# Tuning a minibinder against RidA, substitution by substitution

The target is the bacterial enamine deaminase RidA.

Target sequence: MAKRTVIEIPGLAHGVPIPNGAKIGNVIFSSAISGKNTETGKLPPDPDEQAEVMFHNLRKFMELAGGTPENIGKMTVFLRDEKYRDSINKAWLKMFPDEHNRPARHAVKADLRGEVLFQIEVMAVL

Starting minibinder sequence: NSQLRRRLRRLQRMLREAQRELARNMATPSPNPEYQRIKNEFLRDHIRQLRRIIRRVLAEMAAQ

Modelled complex:
């Protein structure tokens, strides 16, 4: 019987009753992951820096779930504006440099609050 | 195989670029030390991944 367990990233609580992610068996689902720095509580205003922190948070999420970024099958990217795609791509290529081993990815434009320029969701299999 | 050799050269270029970037970051004082730590961890992870991929490509070439 598969049982859902909660995944929480210290310092990235949503402020609502939503965990950072959930695990059922060997399948992992994330909620929104942003570029908020877990130690300062701040989002870097520079898009390249915000993307780097977001991917750092993604790596931490995967570690807490019991995996690595290599377990990610799909990433959905939510962008405030298409111009931020380049910042996402820079960090994406650093995390997934092997052109033969990358997750599926889809990006959509979205209304995002405050200083959030983009956020991601992932599905992963251990 | 010429495709494997081209891929290896590309990966080695990426590794050199990442190592130079890390060296510049470490040599330059940062007004944001919290970001400097995260940037350098991200680059170190990237360098580790590139080294693993290069090892796999070299093993594939040796098996040809």
């Amino acid at each position: 019987m598969a049982k859902r367990t909660v995944i929480e990233i210290p310092g990235l609580a949503h402020g609502v009753p939503i965990p950072n992610g959930a695990k059922i068996g060997n399948v992992i689902f994330s909620s929104a992951i942003s570029g908020k720095n877990t130690e300062t509580g701040k989002l870097p205003p520079d898009p390249d820096e915000q993307a780097e922190v977001m991917f750092h948070n993604l790596r931490k999420f995967m570690e807490l779930a019991g995996g690595t970024p290599e377990n990610i099958g799909k990433m959905t990217v939510f962008l405030r504006d298409e111009k931020y795609r380049d910042s996402i791509n820079k960090a994406w290529l650093k995390m997934f440099p092997d052109e033969h081993n990358r997750p599926a990815r889809h990006a959509v434009k979205a209304d995002l609050r405050g200083e959030v320029l983009f956020q991601i969701e992932v599905m992963a299999v251990l | 195989n010429s495709q494997l050799r081209r891929r290896l050269r590309r990966l080695q270029r990426m590794l050199r670029e990442a190592q130079r970037e890390l060296a510049r970051n470490m040599a330059t004082p940062s007004p944001n030390p919290e970001y400097q730590r995260i940037k350098n961890e991200f680059l170190r992870d990237h360098i580790r991944q590139l080294r693993r991929i290069i090892r796999r490509v070299l093993a594939e070439m040796a098996a040809q």

The effect of each substitution is inferred from a predicted complex, so structures and outcomes alike are computed rather than measured.

## L11F

The predicted effect of L11F is positive, and this variant replaces the starting design as the template, the best design so far. In the binder's first helix, L11 makes no consistent contact with RidA, whereas F11 rests against the target's D98. The larger ring probably bridges a gap that leucine cannot. Elsewhere, binder R7 gains a salt bridge to target E99, while binder R52 loses one to target E70.

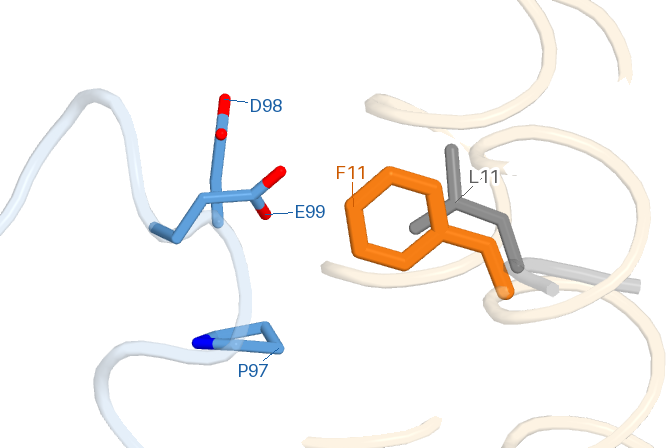
L11F beside target P97, D98 and E99, with the old side chain in gray, the new one in orange and target residues in blue. Each close-up shows one of several predicted models, with close polar atoms joined by dashes; some don't hold up in repeat predictions, and the text doesn't count them.

## E21L + I53S + R56M

E21L + I53S + R56M scores far below the template and is discarded. In the template, E21 on the first helix pairs with target K94, while on the second helix I53 lies against target P97 and D98, and R56 grazes that same aspartate. The variant cannot be placed on RidA with confidence, so its contacts are unknown. Losing a charge pair and a hydrophobic contact together is a plausible cause.

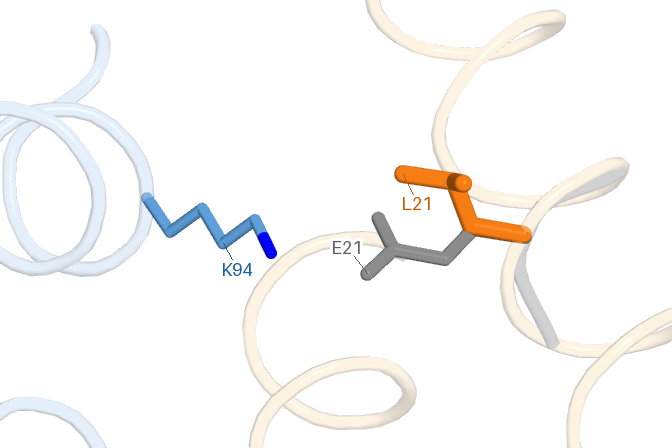
E21L near target K94, with the variant overlaid on the template's pose.

## Q49K + L50I + R56Q

With Q49K + L50I + R56Q, all on the second helix, the predicted effect is neutral and the template stays. Binder K49 preserves glutamine's hydrogen bond to the backbone of target M95 and its contact with target P97, but brings a positive charge near target R59. Binder I50 loses touch with P97, which binder F11 now reaches, and Q56 gives up a marginal contact with target D98. These shifts may be minor, or may offset each other.

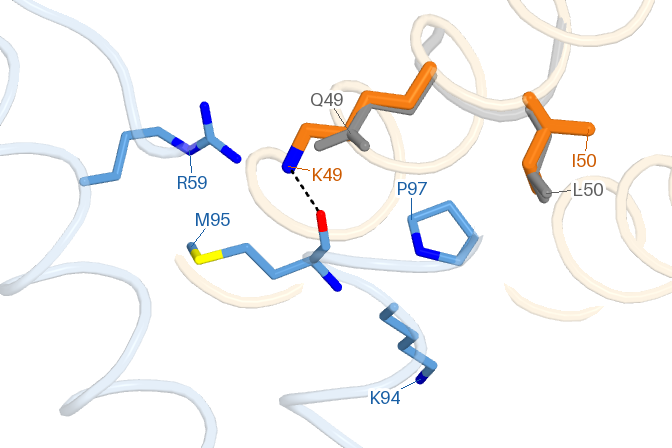
Q49K and L50I with target R59, K94, M95 and P97.

## L43Q + D45E

L43Q + D45E scores far above the template, and both substitutions carry forward. Midway along the second helix, L43 only brushes target K94, but Q43 forms a hydrogen bond with it. An amide is a natural partner for the charged tip of a lysine, which may explain the gain. Binder E45 keeps the salt bridge that aspartate makes with target R59. Binder Y35 also gains contact with target V53, and binder Q49 a hydrogen bond to target E70. This variant alone cannot divide the credit.

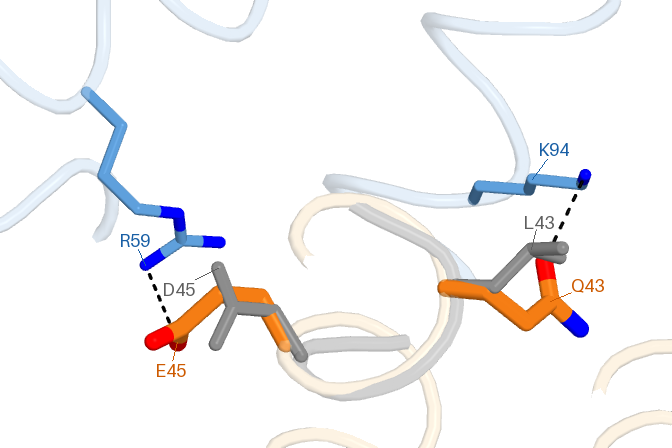
L43Q and D45E beside target K94 and R59.

## R7W + R52H

The predicted effect of R7W + R52H is negative, so neither is kept. On the first helix, R7 forms a salt bridge with target D98, whereas W7 leans on target H100. On the second, R52 pairs with target E70 again in this template, and the shorter H52 scarcely reaches it. Binder Q49 also loses its bond to E70. Aromatic rings seem to be poor replacements for positive charge at one or both of these acidic spots.

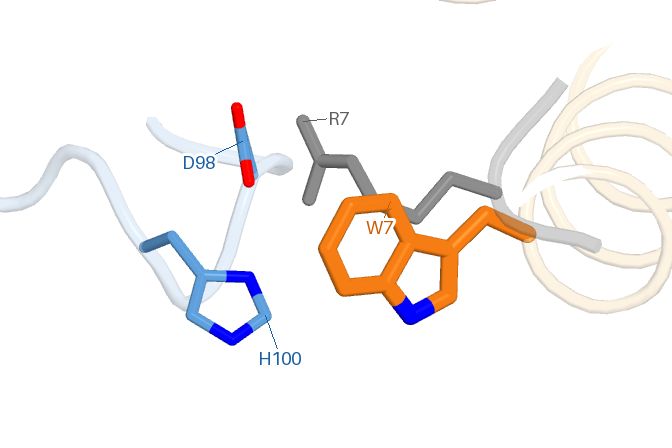
R7W next to target D98 and H100.

## Y35N + F42I

Y35N + F42I scores below the template and is set aside. Both original rings on the second helix cover broad surfaces: Y35 meets target E49, E52 and V53, hydrogen bonding to E52, and F42 sits among target E52, F55, A91 and K94. Afterward, binder N35 bonds to target N37 instead, and I42 retains only target E52. Several contacts farther along the helix also disappear. Reduced packing is the likely cost, though the share of each ring is unknown.

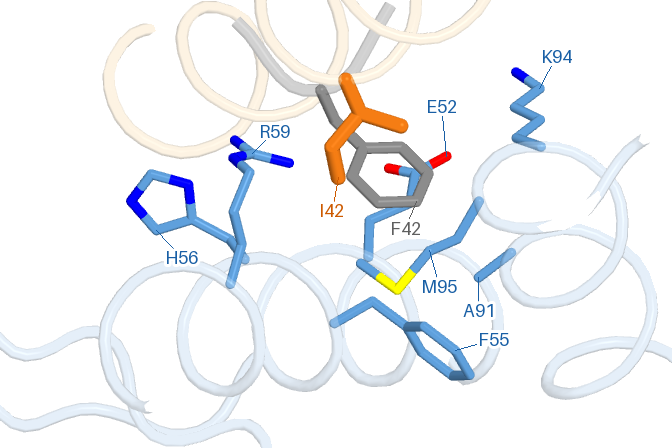
F42I among target E52, F55, H56, R59, A91, K94 and M95.

## E21A

On its own, E21A has a negative predicted effect, and the template keeps its glutamate. E21 reaches from the first helix to form a salt bridge with target K94, while alanine is too short to make a lasting contact and has no charge. With nothing else changed, this is good evidence that the charge pair matters to the prediction.

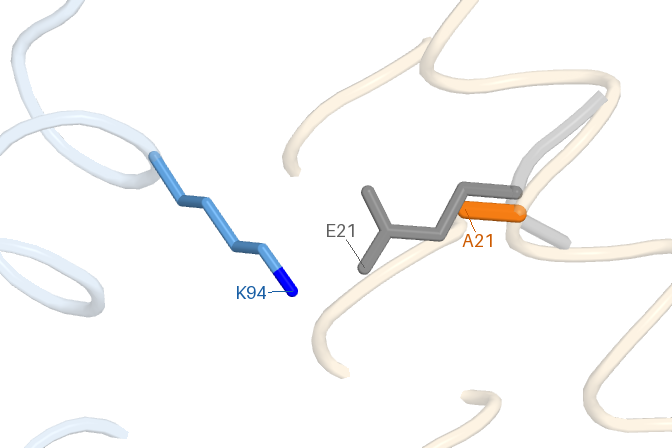
E21A opposite target K94.

## H46Q

H46Q scores far below the template and is dropped. From the middle of the second helix, H46 lies against target K94 and P97 and hydrogen bonds to the K94 backbone. Glutamine still touches K94 but loses both the backbone bond and P97, and binder Q43 loses its own bond to K94. A flexible amide may be unable to fill this spot as a flat ring does, although the missing hydrogen bonds could also be responsible.

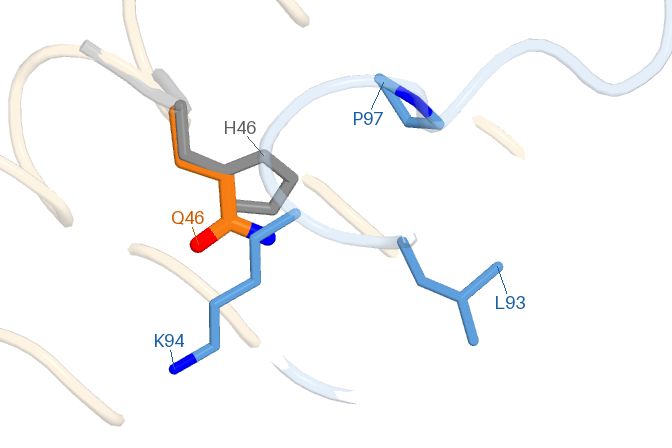
H46Q with target L93, K94 and P97.

## R37M

R37M scores about level with the template, which stays as it is. Early in the second helix, R37 forms a salt bridge with E39 in a target loop, and methionine makes no stable contact in its place. Salt bridges evidently differ in value. This one may contribute little because water competes well for charges at the edge of an interface.

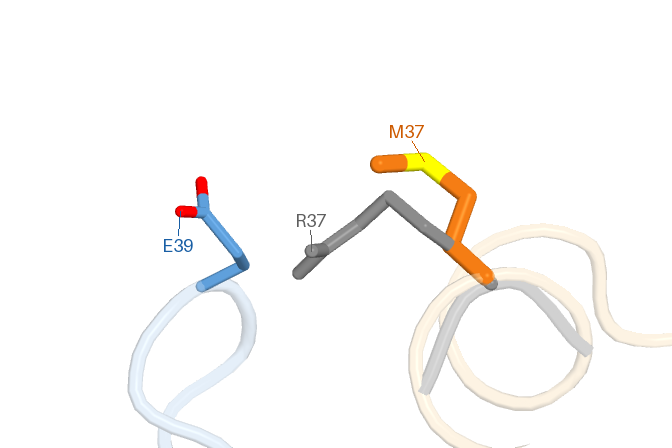
R37M near target E39.

## E34S + K39R

For E34S + K39R the predicted effect is positive, and the pair joins the template. At the start of the second helix, E34 rests on target T40. The smaller S34 instead hydrogen bonds to target N37 and E39 and fits against the latter, while also removing a negative charge near that glutamate. Binder position 39 only skims target E52 as either lysine or arginine. The contacts point toward serine, but the two substitutions are not tested separately.

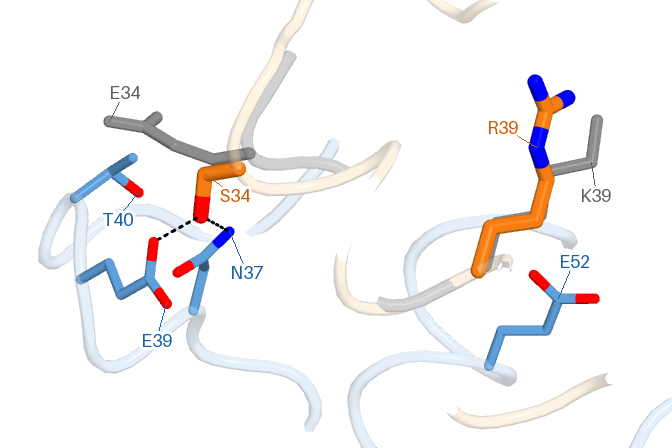
E34S and K39R with target N37, E39, T40 and E52.

## H46Y + R51Q

H46Y + R51Q leaves the prediction essentially unchanged and is not adopted. Binder Y46 keeps histidine's packing against target K94 and P97 but lacks the backbone hydrogen bond. Binder position 51 has no regular partner before or after, and R56 loses the salt bridge it makes with target E70 in this template. Set beside H46Q, the result suggests that a ring at binder position 46 matters more than the backbone bond.

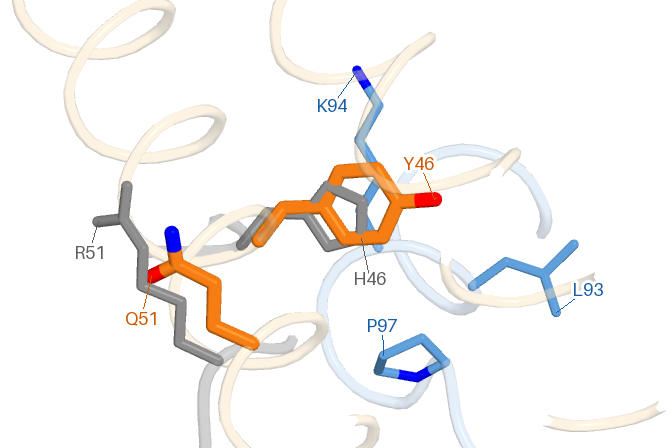
H46Y and R51Q, shown with target L93, K94 and P97.

## E45D

Returning to aspartate with E45D has a neutral predicted effect, and the template retains E45. Either acid lies against target R59 and forms a salt bridge with it, so side chain length seems unimportant here. Binder R56 again loses target E70 at no evident cost. This reversal suggests that L43Q supplies most of the earlier gain from L43Q + D45E, although the template has since changed.

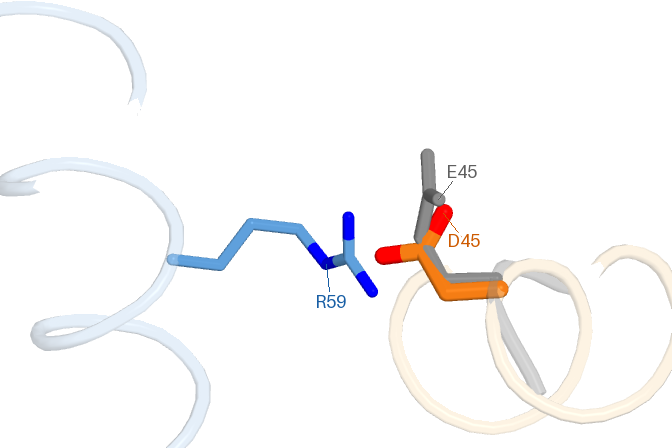
E45D beside target R59.

## E21P + E41L + R56A

The predicted effect of E21P + E41L + R56A is strongly negative, and the template stands. Binder P21 loses the salt bridge to target K94, L41 has only a glancing contact with target H56 where E41 sits against it, and A56 loses target E70. Binder S34 and H46 also lose some packing. E21A already shows a cost to removing that glutamate, and proline may add to it by distorting the first helix.

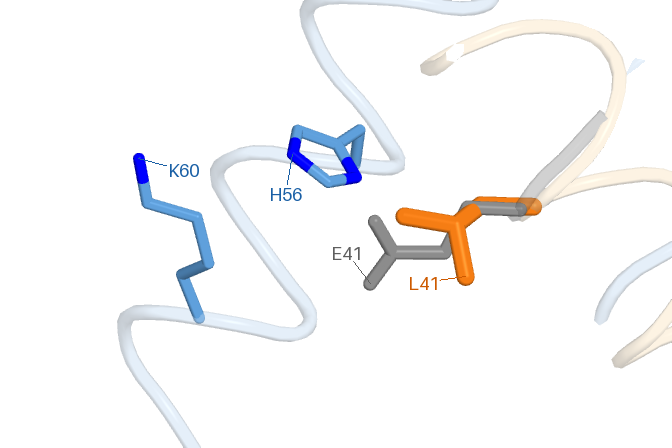
E41L near target H56 and K60.

## N32D + H46Y + Q49A

N32D + H46Y + Q49A scores above the template and takes its place. Binder position 32, in the loop between the helices, has no steady partner in either form. Y46 again covers target K94 and P97 without the backbone bond, and A49 touches P97 just as glutamine does. Target E70 switches from binder R56 to R52, and binder F11 loses target D98. These contacts do not clearly explain the gain. Alanine might stabilize the helix or make room for the tyrosine a turn away.

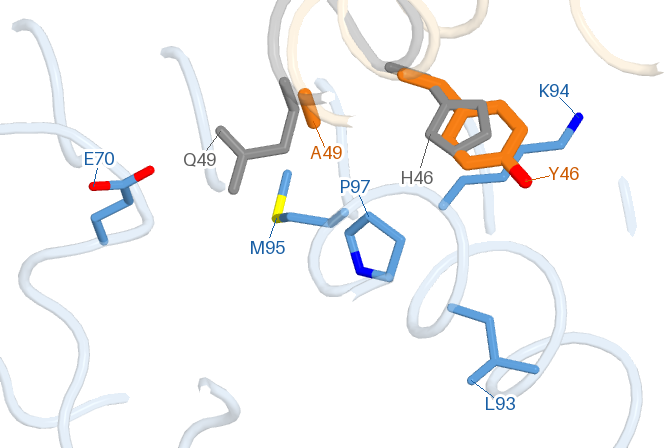
H46Y and Q49A with target E70, L93, K94, M95 and P97.

## R10L + R52Q

R10L + R52Q scores on a par with the template, so both arginines stay. On the first helix, L10 gives up the salt bridge to target E99, which binder R7 also loses. On the second, Q52 replaces the salt bridge to target E70 with a faint contact. These charge pairs appear dispensable, which hints that R7W may be the costlier half of R7W + R52H.

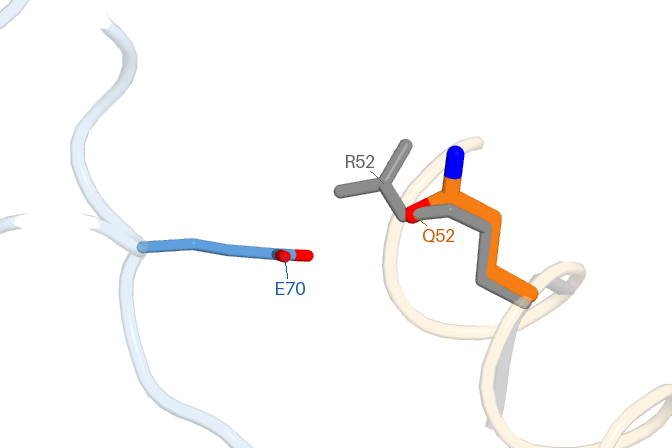
R52Q next to target E70.

## S34N + R39Y + I53A

S34N + R39Y + I53A has a strongly negative predicted effect and goes no further. Binder N34 rests on target T40, losing serine's hydrogen bonds to target N37 and E39. Binder Y39 only grazes target E52 and K94. Where I53 covers target P97 and D98, alanine hardly reaches D98, although binder F11 regains contact there. Loosening both ends of the second helix's contact surface probably accounts for the drop.

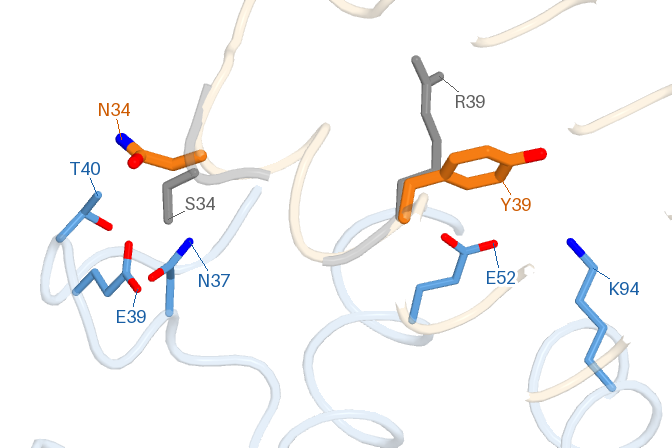
S34N and R39Y with target N37, E39, T40, E52 and K94.

## I38F + I53L

I38F + I53L scores below the template, which keeps both isoleucines. Binder F38 retains contact with target V53 and H56 and extends to target N37 and E39, while L53 meets target P97 and D98 as before. Yet binder A49 loses P97, and binder R7 and R52 lose their salt bridges to target E99 and E70, respectively. The bulkier ring or leucine's different branching may shift how the helix sits. Touching more residues locally does not guarantee a better overall fit.

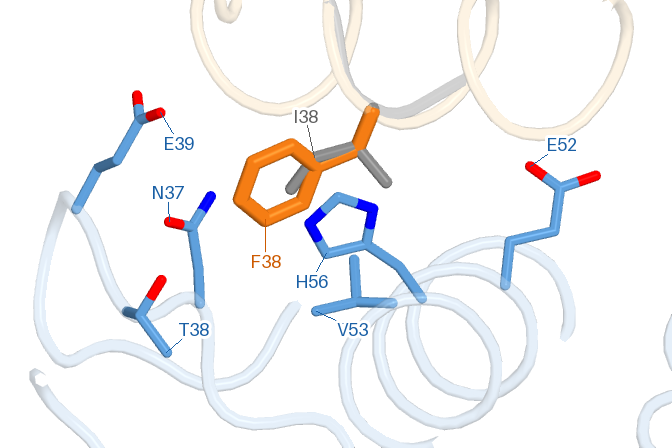
I38F among target N37, T38, E39, E52, V53 and H56.

## R37Q + L50R + R52E

With R37Q + L50R + R52E, the design scores far below the template and is rejected. Binder Q37 loses the salt bridge to target E39, R50 keeps little of leucine's contact with target P97, and the new glutamate at binder position 52 no longer meets target E70. Earlier variants lose each of these contacts without a clear penalty, so the new charges are the likelier cause. R50 puts a charge in a hydrophobic spot, and R52E may repel E70. The losses could also add up.

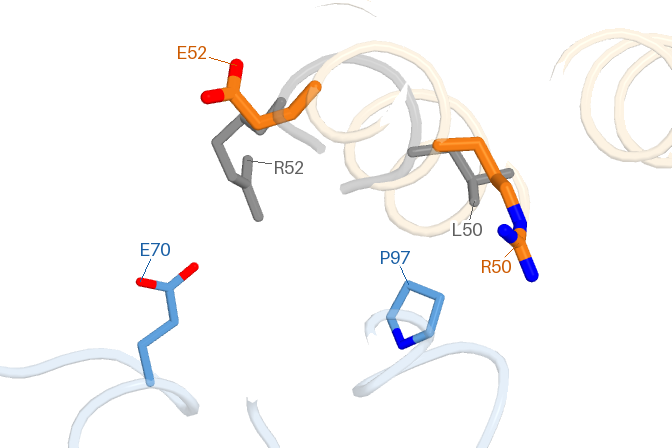
L50R and R52E with target E70 and P97.

## The final design

The best design is the template reached with N32D + H46Y + Q49A. In total it carries L11F + N32D + E34S + K39R + L43Q + D45E + H46Y + Q49A. It scores far above the starting design, and its interface is predicted with confidence.

Final sequence: NSQLRRRLRRFQRMLREAQRELARNMATPSPDPSYQRIRNEFQREYIRALRRIIRRVLAEMAAQ

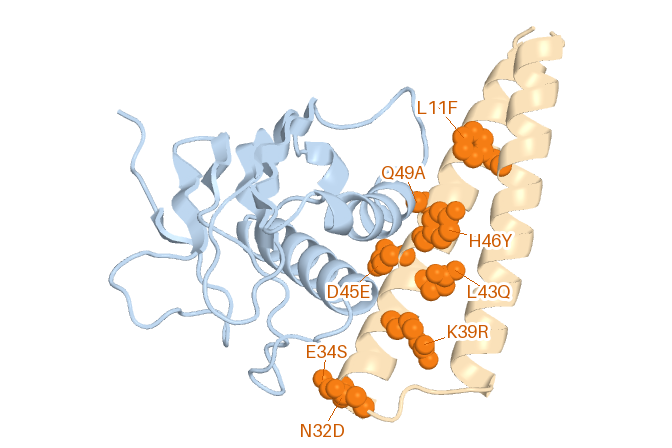
The whole final complex, with the target in pale blue, the binder in pale orange and side chains that differ from the start as orange spheres.

## What RidA wants from a binder

The predictions favor a binder that surrounds target K94 and covers target P97. Around the lysine, that means a glutamate at binder position 21 for a salt bridge, a glutamine at 43 for a hydrogen bond, and a ring at 46, either histidine or tyrosine, that also reaches the proline. Binder A49, L50 and I53 complete the nonpolar cover over P97.

Toward the start of the binder's second helix, the favored pattern is a small hydrogen bonding residue at 34, aromatics at 35 and 42, and isoleucine at 38, although this evidence comes from combined substitutions. Either acid at binder position 45 suits target R59, and binder R7 looks worth keeping near target D98. The salt bridges from binder positions 10, 37, 52 and 56 appear more optional.

The clearest things to avoid are removing the binder's acid at 21 and replacing its ring at 46 with glutamine. Less directly, the predictions also disfavor shrinking 35, 42 or 53, enlarging 38, putting proline inside a helix, and introducing a positive charge at 50 or a negative one facing target E70.